# A nanobody against a PEP-CTERM domain protein: single substitutions at the modelled interface

The target is a PEP-CTERM protein-sorting domain-containing protein from Pseudoduganella; the chain shown may be only one domain of it. Complexes were modelled by computer and their binding judged from those models, so neither structures nor outcomes are measured.

Target sequence: MTKLSSSRTAAPPGRRIRSGIGLLACAAVLASAATPPAQAATIGFDNVSNIVTPALPADSPLYNGGDRFTTDRFLAVVADSAFAQSFPDYEPGLAGAVVGAQQWSACTFLACPFGETSYYAGVNDGSLTLSREDGSAFRLSALTYAGIGPESEEGAAHSMGQLRLWGTTAAGSVITATADLPELHAWADWTLDNAFAGTSLTSLRIDACAYTAAGACLNDGTLLNASQFAVGTLSVSAVPEPSALAMLAGGLALLGAASRTRRLRNGGRA

Starting nanobody, 114 residues: DVQLQESGGGLVQAGGSLRLSCAASGSFSRYLVVGWWRQAPGKEREFVARILGGSDILLADSVKGRFTISIDSAENTLALQMNRLKPEDTAVYYCFAIGWDEYWGQGTQVTVSS

Computed backbone of the complex, before any changes:
Amino acid sequence: MTKLSSSRTAAPPGRRIRSGIGLLACAAVLASAATPPAQAATIGFDNVSNIVTPALPADSPLYNGGDRFTTDRFLAVVADSAFAQSFPDYEPGLAGAVVGAQQWSACTFLACPFGETSYYAGVNDGSLTLSREDGSAFRLSALTYAGIGPESEEGAAHSMGQLRLWGTTAAGSVITATADLPELHAWADWTLDNAFAGTSLTSLRIDACAYTAAGACLNDGTLLNASQFAVGTLSVSAVPEPSALAMLAGGLALLGAASRTRRLRNGGRA
Amino acid sequence: DVQLQESGGGLVQAGGSLRLSCAASGSFSRYLVVGWWRQAPGKEREFVARILGGSDILLADSVKGRFTISIDSAENTLALQMNRLKPEDTAVYYCFAIGWDEYWGQGTQVTVSS
């Protein structure tokens, strides 16, 4: 009876495959030798550029659904709620803001979080989708986030809803994670579990839901525009393309073969 | 710029009703908060009512049960229905809308006589 064997199953299939681990370790070593080190990076909202807001002034920190910007080499695309978009006469409405040191006037009626750096505020059930500018894959390991809700709910000792993460892989599958929004005005740190953090994504969508009195968390128009959130920073890392690894290995093999052929040719003259 | 235009103010006897309207130069869906403030002579502005996100209504305690706030999406107008008016409701009423900054109308006078 071993108390730590379940934690030692950091690779639960791996315990039953010790001889397989030796073969996989050799393959992993070769792949690691060809792979550049992954660099952890932080996405924030202090350096927003390439802003596209057709119905808003170019210097506006507000975003309607469909608007976009770049931050820290990520493309950010703002969307209205799915409920708003379901109407035949849908027109883009206010769905987000980048909130900096200057106070946003809406924070008179919203309990906005305090921060020394800019953050992204999602409002009116809207969402933010992040992807790398170059289309390459990335992993998300952590983020900071906060609740935003009506000032009339300030001081309540409960969560107004959940932050929701929707990660899309290159194969098109979607993984999800949720966490309660902290109490209003508070920031929380979220370190994602290994299953989510270990998955390579081509995009990440962030939204929120709001709790009903019965405890369901909804973003379907039932509690119209009740789902707000703030995101401060995200901790990400790059993922090299597997075909780049194969090309590097193939190129090294070809260079080795060419040098051997040149050496044999020179020796034959002797 | 945002343009807000109030209408519907006037003189009414105590116990009477008035309906204020505010027209905006763009869809109210462009604003996170819309509502009404008022200012009586010699007093600071006082919150009356607001709608957050088109659905979350808050009324000041002094007007709760007497005033109703609504948006008419077809007319793109913000309305304040004021019932059982009292002399202390006498004020200039301002429509406001908040995107990034606060935007205000010019105000409409409401005078409630005893």

Residues of both proteins are numbered sequentially along the chains shown, so binder numbers do not follow a standard antibody scheme.

## The site

The modelled site on the target is largely hydrophobic. Phe109 and Leu110 sit near its middle, with Trp104, Val123 and Pro150 around them and Pro61, Leu62 and Val99 to one side. The rim is more polar: Ser105, Asn124 and Asn225 lie there, along with exposed backbone at Leu94 and Leu224. Acidic residues, Glu91 and Glu151, are close by.

The nanobody covers this surface with all three of its variable loops (CDR1, CDR2 and CDR3) and with Phe47 of its framework. Each trial below changes one binder residue in the template, the best design so far, and compares the result with that template.

## Trial 1: Tyr31Asp

The first substitution is in CDR1, where the binder's Tyr31 only grazes the target's Leu94. Asp replaces a large aromatic ring with a short, negatively charged side chain.

The variant ranks far worse in the prediction, and the template is unchanged. The model no longer settles on a dependable binding arrangement, so there are no new contacts to read. The lost touch on Leu94 is too slight to explain so large a drop; the added negative charge, near the target's Glu91, may contribute.

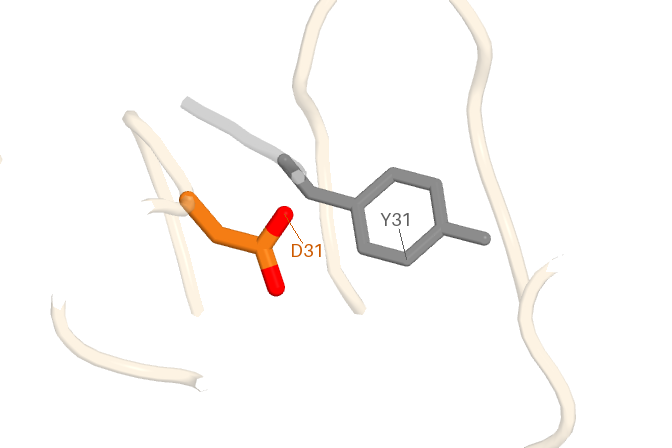
Tyr31Asp in close-up, with the old side chain in gray and the new one in orange; target residues would be blue, but none is close enough to be drawn. Throughout, dashed lines are the polar contacts of just the one model drawn; some don't hold up in repeat predictions, and the text doesn't count them.

## Trial 2: Leu32Tyr

Next to it in CDR1, the binder's Leu32 lies against Trp104, Leu110 and Val123 of the target, a wholly hydrophobic setting. Tyr is bigger and aromatic, and carries a hydroxyl group.

In the prediction this comes out far behind, and Leu32 stays in the template. Again the model gives no binding arrangement that can be trusted. A plausible reason is that the space filled by Leu does not easily take a larger side chain with a polar end.

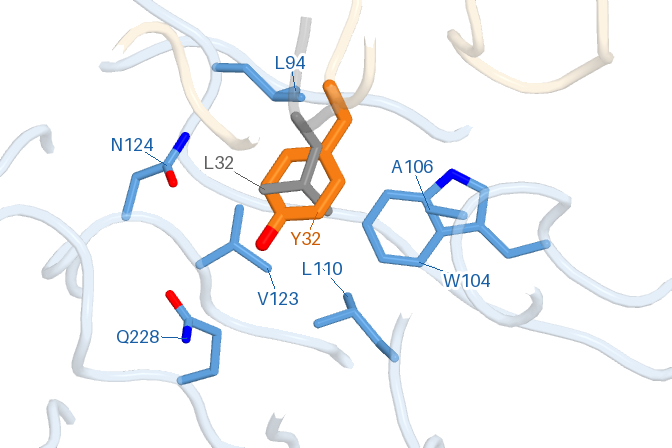
Leu32Tyr in close-up, with target residues Leu94, Trp104, Ala106, Leu110, Val123, Asn124 and Gln228.

## Trial 3: Trp100Phe

In CDR3, the binder's Trp100 covers Pro61, Leu62, Val99 and Trp104 of the target, while its backbone hydrogen-bonds to Ser105. Phe keeps an aromatic ring but a smaller one, without the indole nitrogen.

Far worse is the predicted rank, so Trp100 is retained. The modelled complex loses its definition, and no contact of Phe100 can be relied on. The smaller ring probably covers too little of this broad hydrophobic patch.

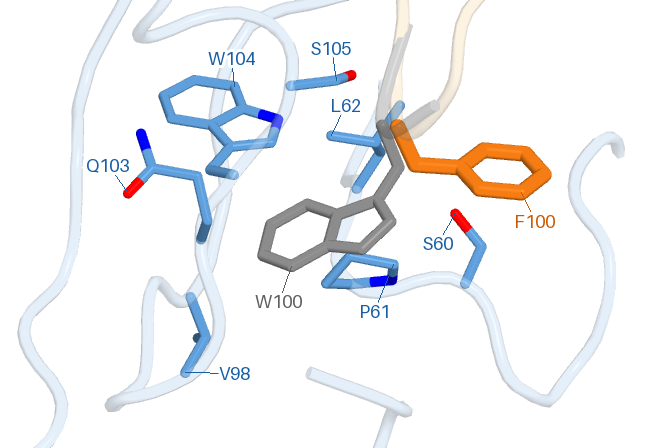
Trp100Phe in close-up, with target residues Ser60, Pro61, Leu62, Val98, Gln103, Trp104 and Ser105.

## Trial 4: Val33His

The binder's Val33, also in CDR1, rests against the target's Phe109. His brings a larger, polar ring that can carry a positive charge.

The substitution ranks far worse than the template, which carries on as before. No reliable placement emerges for the variant. Polarity is the likely problem: a compact hydrophobic side chain suits Phe109, whereas His brings polar nitrogens to a greasy surface.

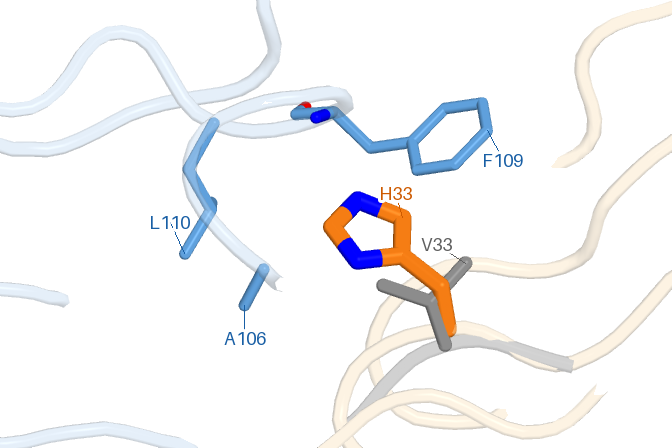
Val33His in close-up, the variant laid onto the earlier design's pose, with target residues Ala106, Phe109 and Leu110.

## Trial 5: Asp101Ser

Beside Trp100 in CDR3, the binder's Asp101 makes only marginal contact with the target's Ser105. Ser is smaller and uncharged, though still polar.

This variant, too, falls far behind in the prediction, and Asp101 remains. The model cannot place the nanobody with any assurance. So faint a contact with Ser105 does not account for the size of the loss, and the contacts suggest no other cause.

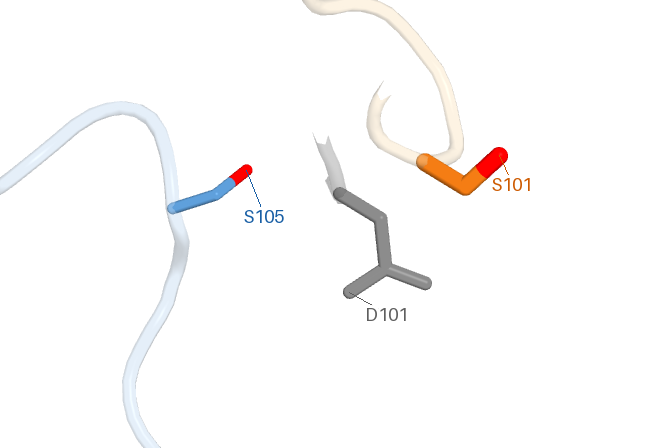
Asp101Ser in close-up, with target residue Ser105.

## Trial 6: Gly54Leu

The binder's Gly54 is in CDR2 and has no lasting contact with the target. Leu gives this position a sizeable hydrophobic side chain.

The variant ranks better in the prediction, and Leu54 enters the template. The new side chain just reaches the target's Asn225. That is a small gain in contact, and it explains the improvement only in part at best.

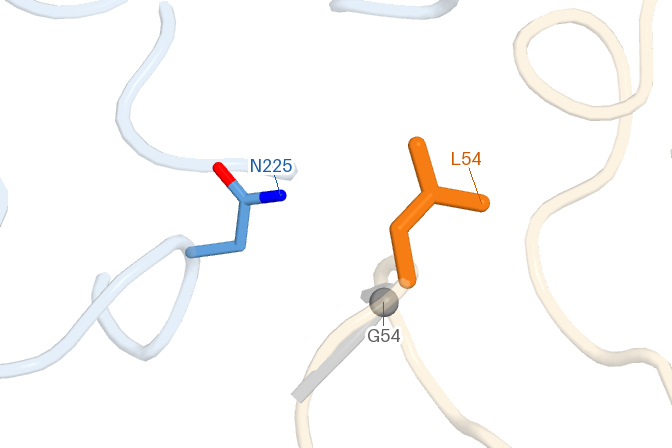
Gly54Leu in close-up, with target residue Asn225.

## Trial 7: Gly53Arg

One position earlier in CDR2, the backbone of the binder's Gly53 hydrogen-bonds to the target's Asn225. Arg adds a long, positively charged side chain.

The result comes out behind the template in the prediction, and Gly53 is kept. Yet the local contacts increase: the backbone bond survives, and the Arg side chain both lies against Asn225 and hydrogen-bonds to its backbone. Elsewhere, the salt bridge between the binder's Arg50 and the target's Glu151 disappears, a loss that may outweigh the gains.

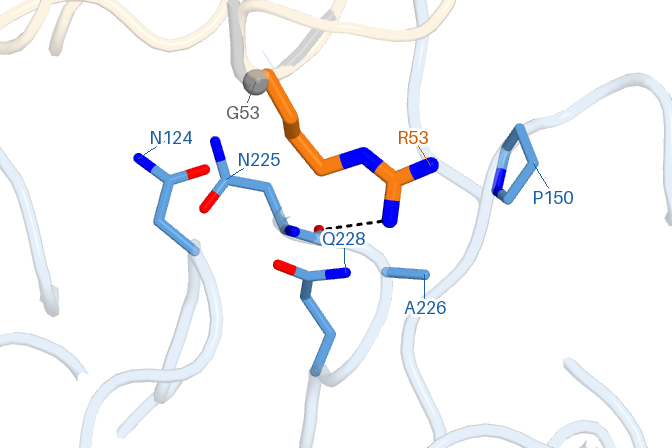
Gly53Arg in close-up, with target residues Asn124, Pro150, Asn225, Ala226 and Gln228.

## Trial 8: Leu52Met

Still in CDR2, the binder's Leu52 sits against Leu110 and Pro150 of the target. Met is also hydrophobic and of similar size, but its chain is unbranched and more flexible.

Mild as it looks, the change ranks far worse in the prediction, and Leu52 holds its place. The model offers no trustworthy arrangement. Flexibility may count against Met here, although that alone hardly explains so steep a fall.

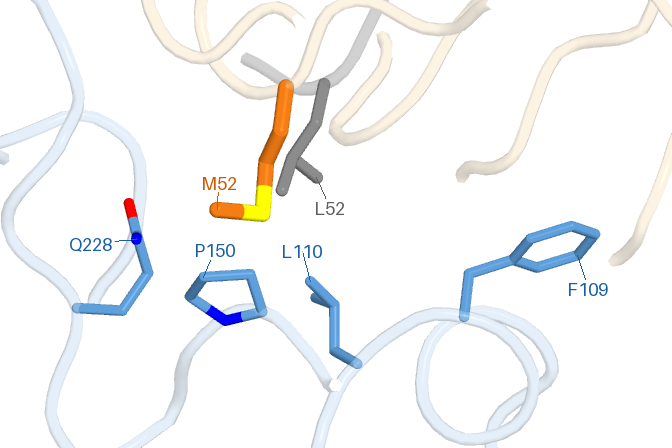
Leu52Met in close-up, with target residues Phe109, Leu110, Pro150 and Gln228.

## Trial 9: Gly99Asn

In CDR3, the backbone of the binder's Gly99 hydrogen-bonds to the target's Trp104. Asn adds a small polar side chain where there was none.

The prediction puts this variant ahead, and Asn99 joins Leu54 in the template. The backbone bond to Trp104 is preserved, and the new side chain lies against the target's Leu62. The likely benefit is simply extra contact, gained without giving up the bond already there.

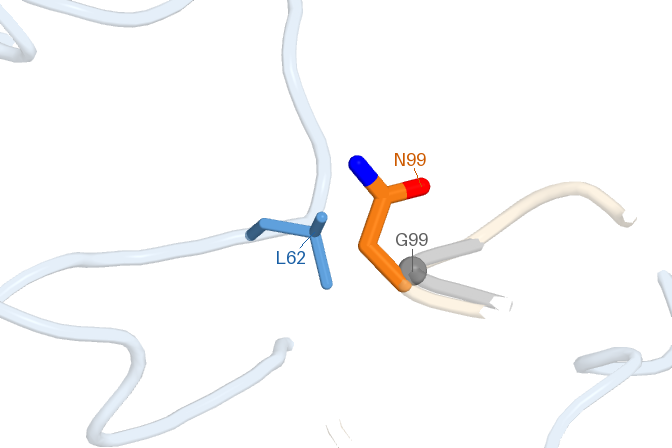
Gly99Asn in close-up, with target residue Leu62.

## Trial 10: Leu52Ile

Position 52 comes up again, with the binder's Leu52 still against the target's Leu110 and Pro150. Ile has the same number of carbons as Leu, but branches closer to the backbone.

Ile52 ranks better than Leu52 in the prediction and becomes part of the template. It keeps both earlier contacts and adds the target's Phe109, which the binder's framework residue Trp37 now reaches as well. The altered branching probably fits this hydrophobic surface more closely.

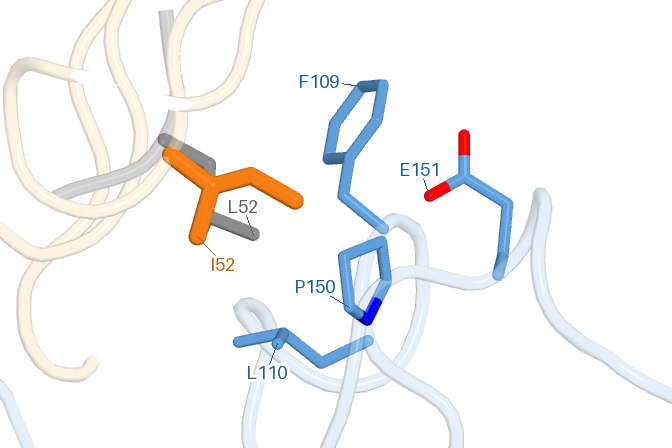
Leu52Ile in close-up, with target residues Phe109, Leu110, Pro150 and Glu151.

## Trial 11: Ile52Tyr

The binder's Ile52 now touches Phe109, Leu110 and Pro150 of the target. Tyr would put a large aromatic ring with a hydroxyl group in its place.

This comes out far behind in the prediction, so Ile52 stays. Tyr52 keeps Leu110 and Pro150, adds Gly149, and both touches and hydrogen-bonds to Gln228, but it gives up Phe109. A backbone-to-backbone hydrogen bond between the binder's Trp100 and the target's Ser105 is lost too. The ring is probably too bulky to fit without disturbing the rest of the interface.

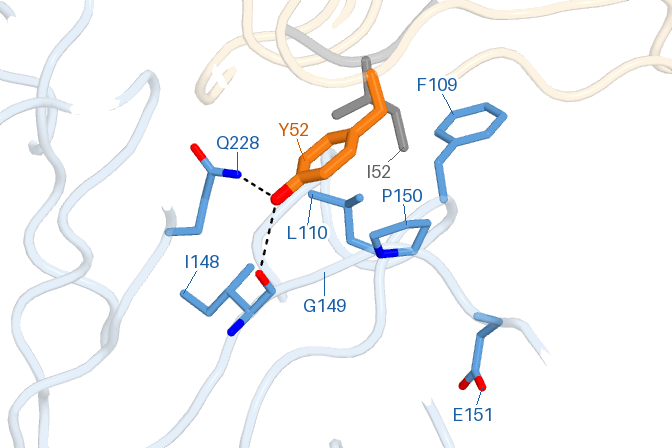
Ile52Tyr in close-up, with target residues Phe109, Leu110, Ile148, Gly149, Pro150, Glu151 and Gln228.

## Trial 12: Glu102Gln

Near the end of CDR3, the binder's Glu102 lies against the target's Ser105. Gln has almost the same size and shape but no negative charge.

The two rank about level in the prediction, and the template keeps Glu102. In the variant, the backbone of Gln102 hydrogen-bonds to Ser105 in place of the earlier side-chain contact. The charge appears to matter little here, as might be expected beside an uncharged Ser.

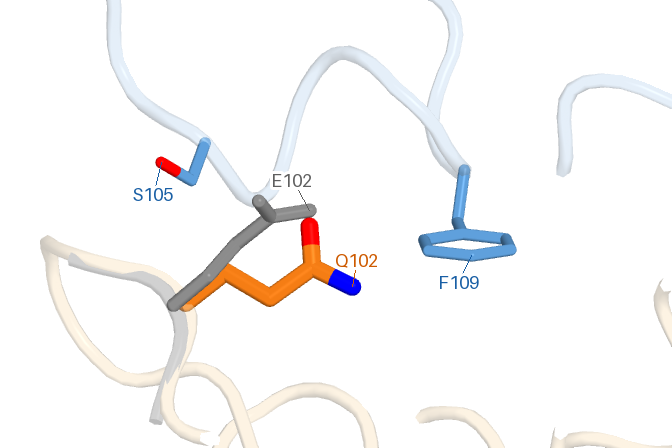
Glu102Gln in close-up, with target residues Ser105 and Phe109.

## Trial 13: Arg50Met

The binder's Arg50, in CDR2, rests along the target's Phe109. Met can offer a similar hydrophobic stretch, but without the positive charge.

Predicted binding ranks far worse, and Arg50 is retained. Met50 still touches Phe109, but the binder's Phe47 and Ile52 no longer do. Losing the positive charge near the target's Glu151 may play a part, though this template's model shows no salt bridge there, so the reason stays uncertain.

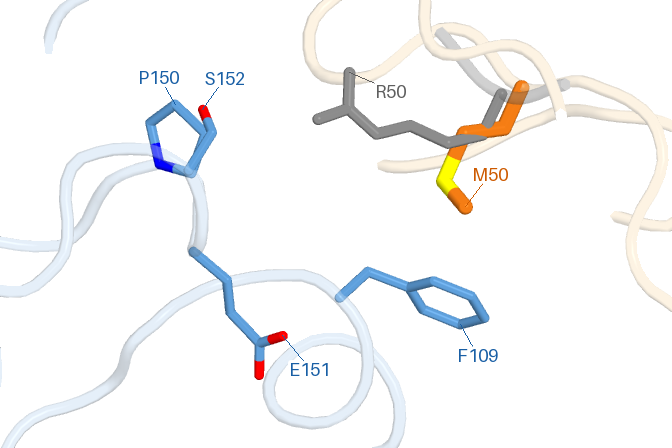
Arg50Met in close-up, with target residues Phe109, Pro150, Glu151 and Ser152.

## Trial 14: Leu32Tyr on the current template

The substitution from trial 2 returns, now alongside Leu54, Asn99 and Ile52. The binder's Leu32 has the same neighbours as before: Trp104, Leu110 and Val123 of the target.

Once more Tyr32 ranks far worse, and Leu32 remains. This time its contacts can be read, and they are more numerous: Tyr32 keeps all three neighbours and adds Leu94, Asn124 and Gln228. The binder's Val33 gains Ala106, while its Trp37 loses Phe109. More contact does not mean a better prediction here; the bulkier, more polar side chain may upset the packing around it.

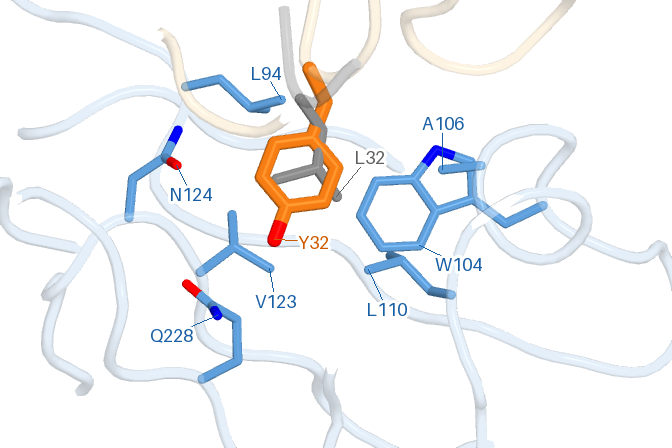
Leu32Tyr on the current template in close-up, with target residues Leu94, Trp104, Ala106, Leu110, Val123, Asn124 and Gln228.

## Trial 15: Ile52Val

The binder's Ile52 spans Phe109, Leu110 and Pro150 of the target. Val is also branched next to the backbone, but is one carbon smaller.

The shorter side chain comes out behind in the prediction, and Ile52 is kept. Val52 touches only Leu110, having lost Phe109 and Pro150. The missing carbon is the probable reason, since the side chain now covers less of the hydrophobic surface.

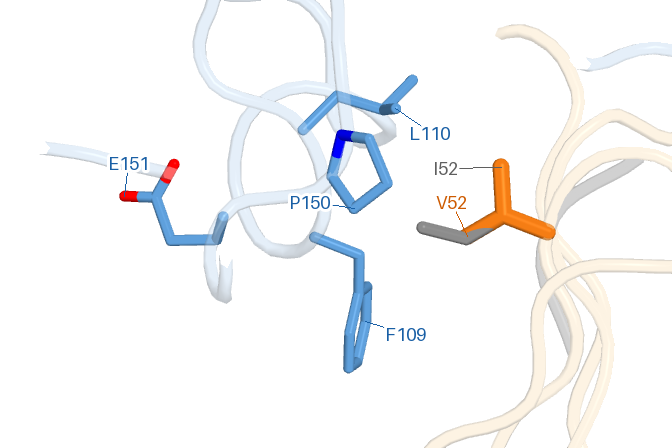
Ile52Val in close-up, with target residues Phe109, Leu110, Pro150 and Glu151.

## Trial 16: Trp100Arg

The binder's Trp100 still covers Pro61, Leu62, Val99 and Trp104 of the target and holds Ser105 through its backbone. Arg is long as well, but flexible and positively charged.

The variant ranks far worse in the prediction, leaving the template as it stands. No dependable arrangement is modelled. Arg probably cannot replace the broad aromatic face of Trp, and its charge is poorly matched to hydrophobic neighbours.

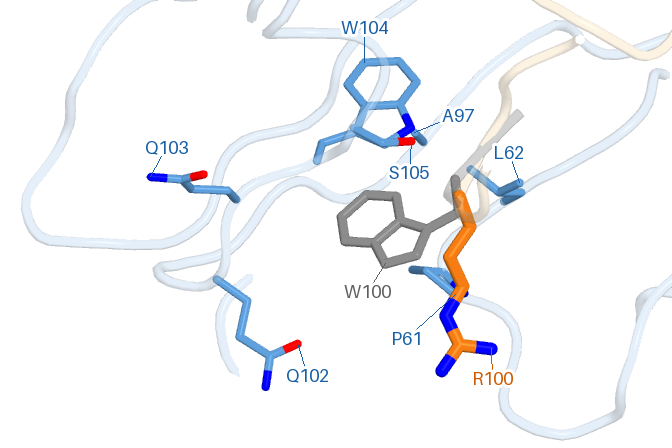
Trp100Arg in close-up, with target residues Pro61, Leu62, Ala97, Gln102, Gln103, Trp104 and Ser105.

## The final design

The best design overall carries Leu52Ile + Gly54Leu + Gly99Asn and ranks far better than the starting nanobody in the prediction.

Final sequence: DVQLQESGGGLVQAGGSLRLSCAASGSFSRYLVVGWWRQAPGKEREFVARIIGLSDILLADSVKGRFTISIDSAENTLALQMNRLKPEDTAVYYCFAINWDEYWGQGTQVTVSS

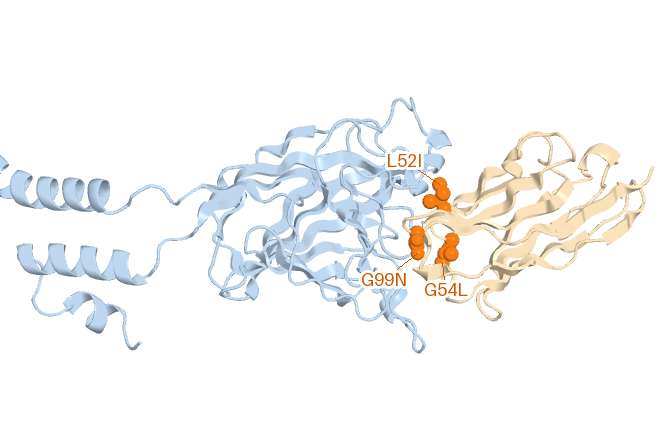
The whole final complex, with the target in pale blue, the binder in pale orange and the side chains that differ from the start as orange spheres.

## What this target wants from a binder

The predictions favor a binder that covers the hydrophobic centre with side chains of the right size. At position 100 they favor Trp: neither the smaller Phe nor the charged Arg replaces it. Position 32 favors Leu over Tyr on both templates tried. At position 33, Val is preferred to His against Phe109.

Position 52 is the most closely explored. Ile ranks above Leu and Val, while Met and Tyr fall far behind, so both the size and the shape of the side chain seem to matter. Arg50 is favored over Met, though the contacts leave the reason open.

At the rim, small additions can help. Asn99 adds contact with Leu62 while its backbone still bonds to Trp104, and Leu54 helps for reasons only partly visible. Gly53 is better left without an Arg side chain. Tyr31 and Asp101 are best kept against the one alternative tried at each, despite their slight contacts, and position 102 accepts Glu or Gln about equally.

What to avoid, on these predictions, is polar or charged groups facing the hydrophobic centre, oversized rings at positions 32 and 52, and judging a substitution by its number of contacts alone.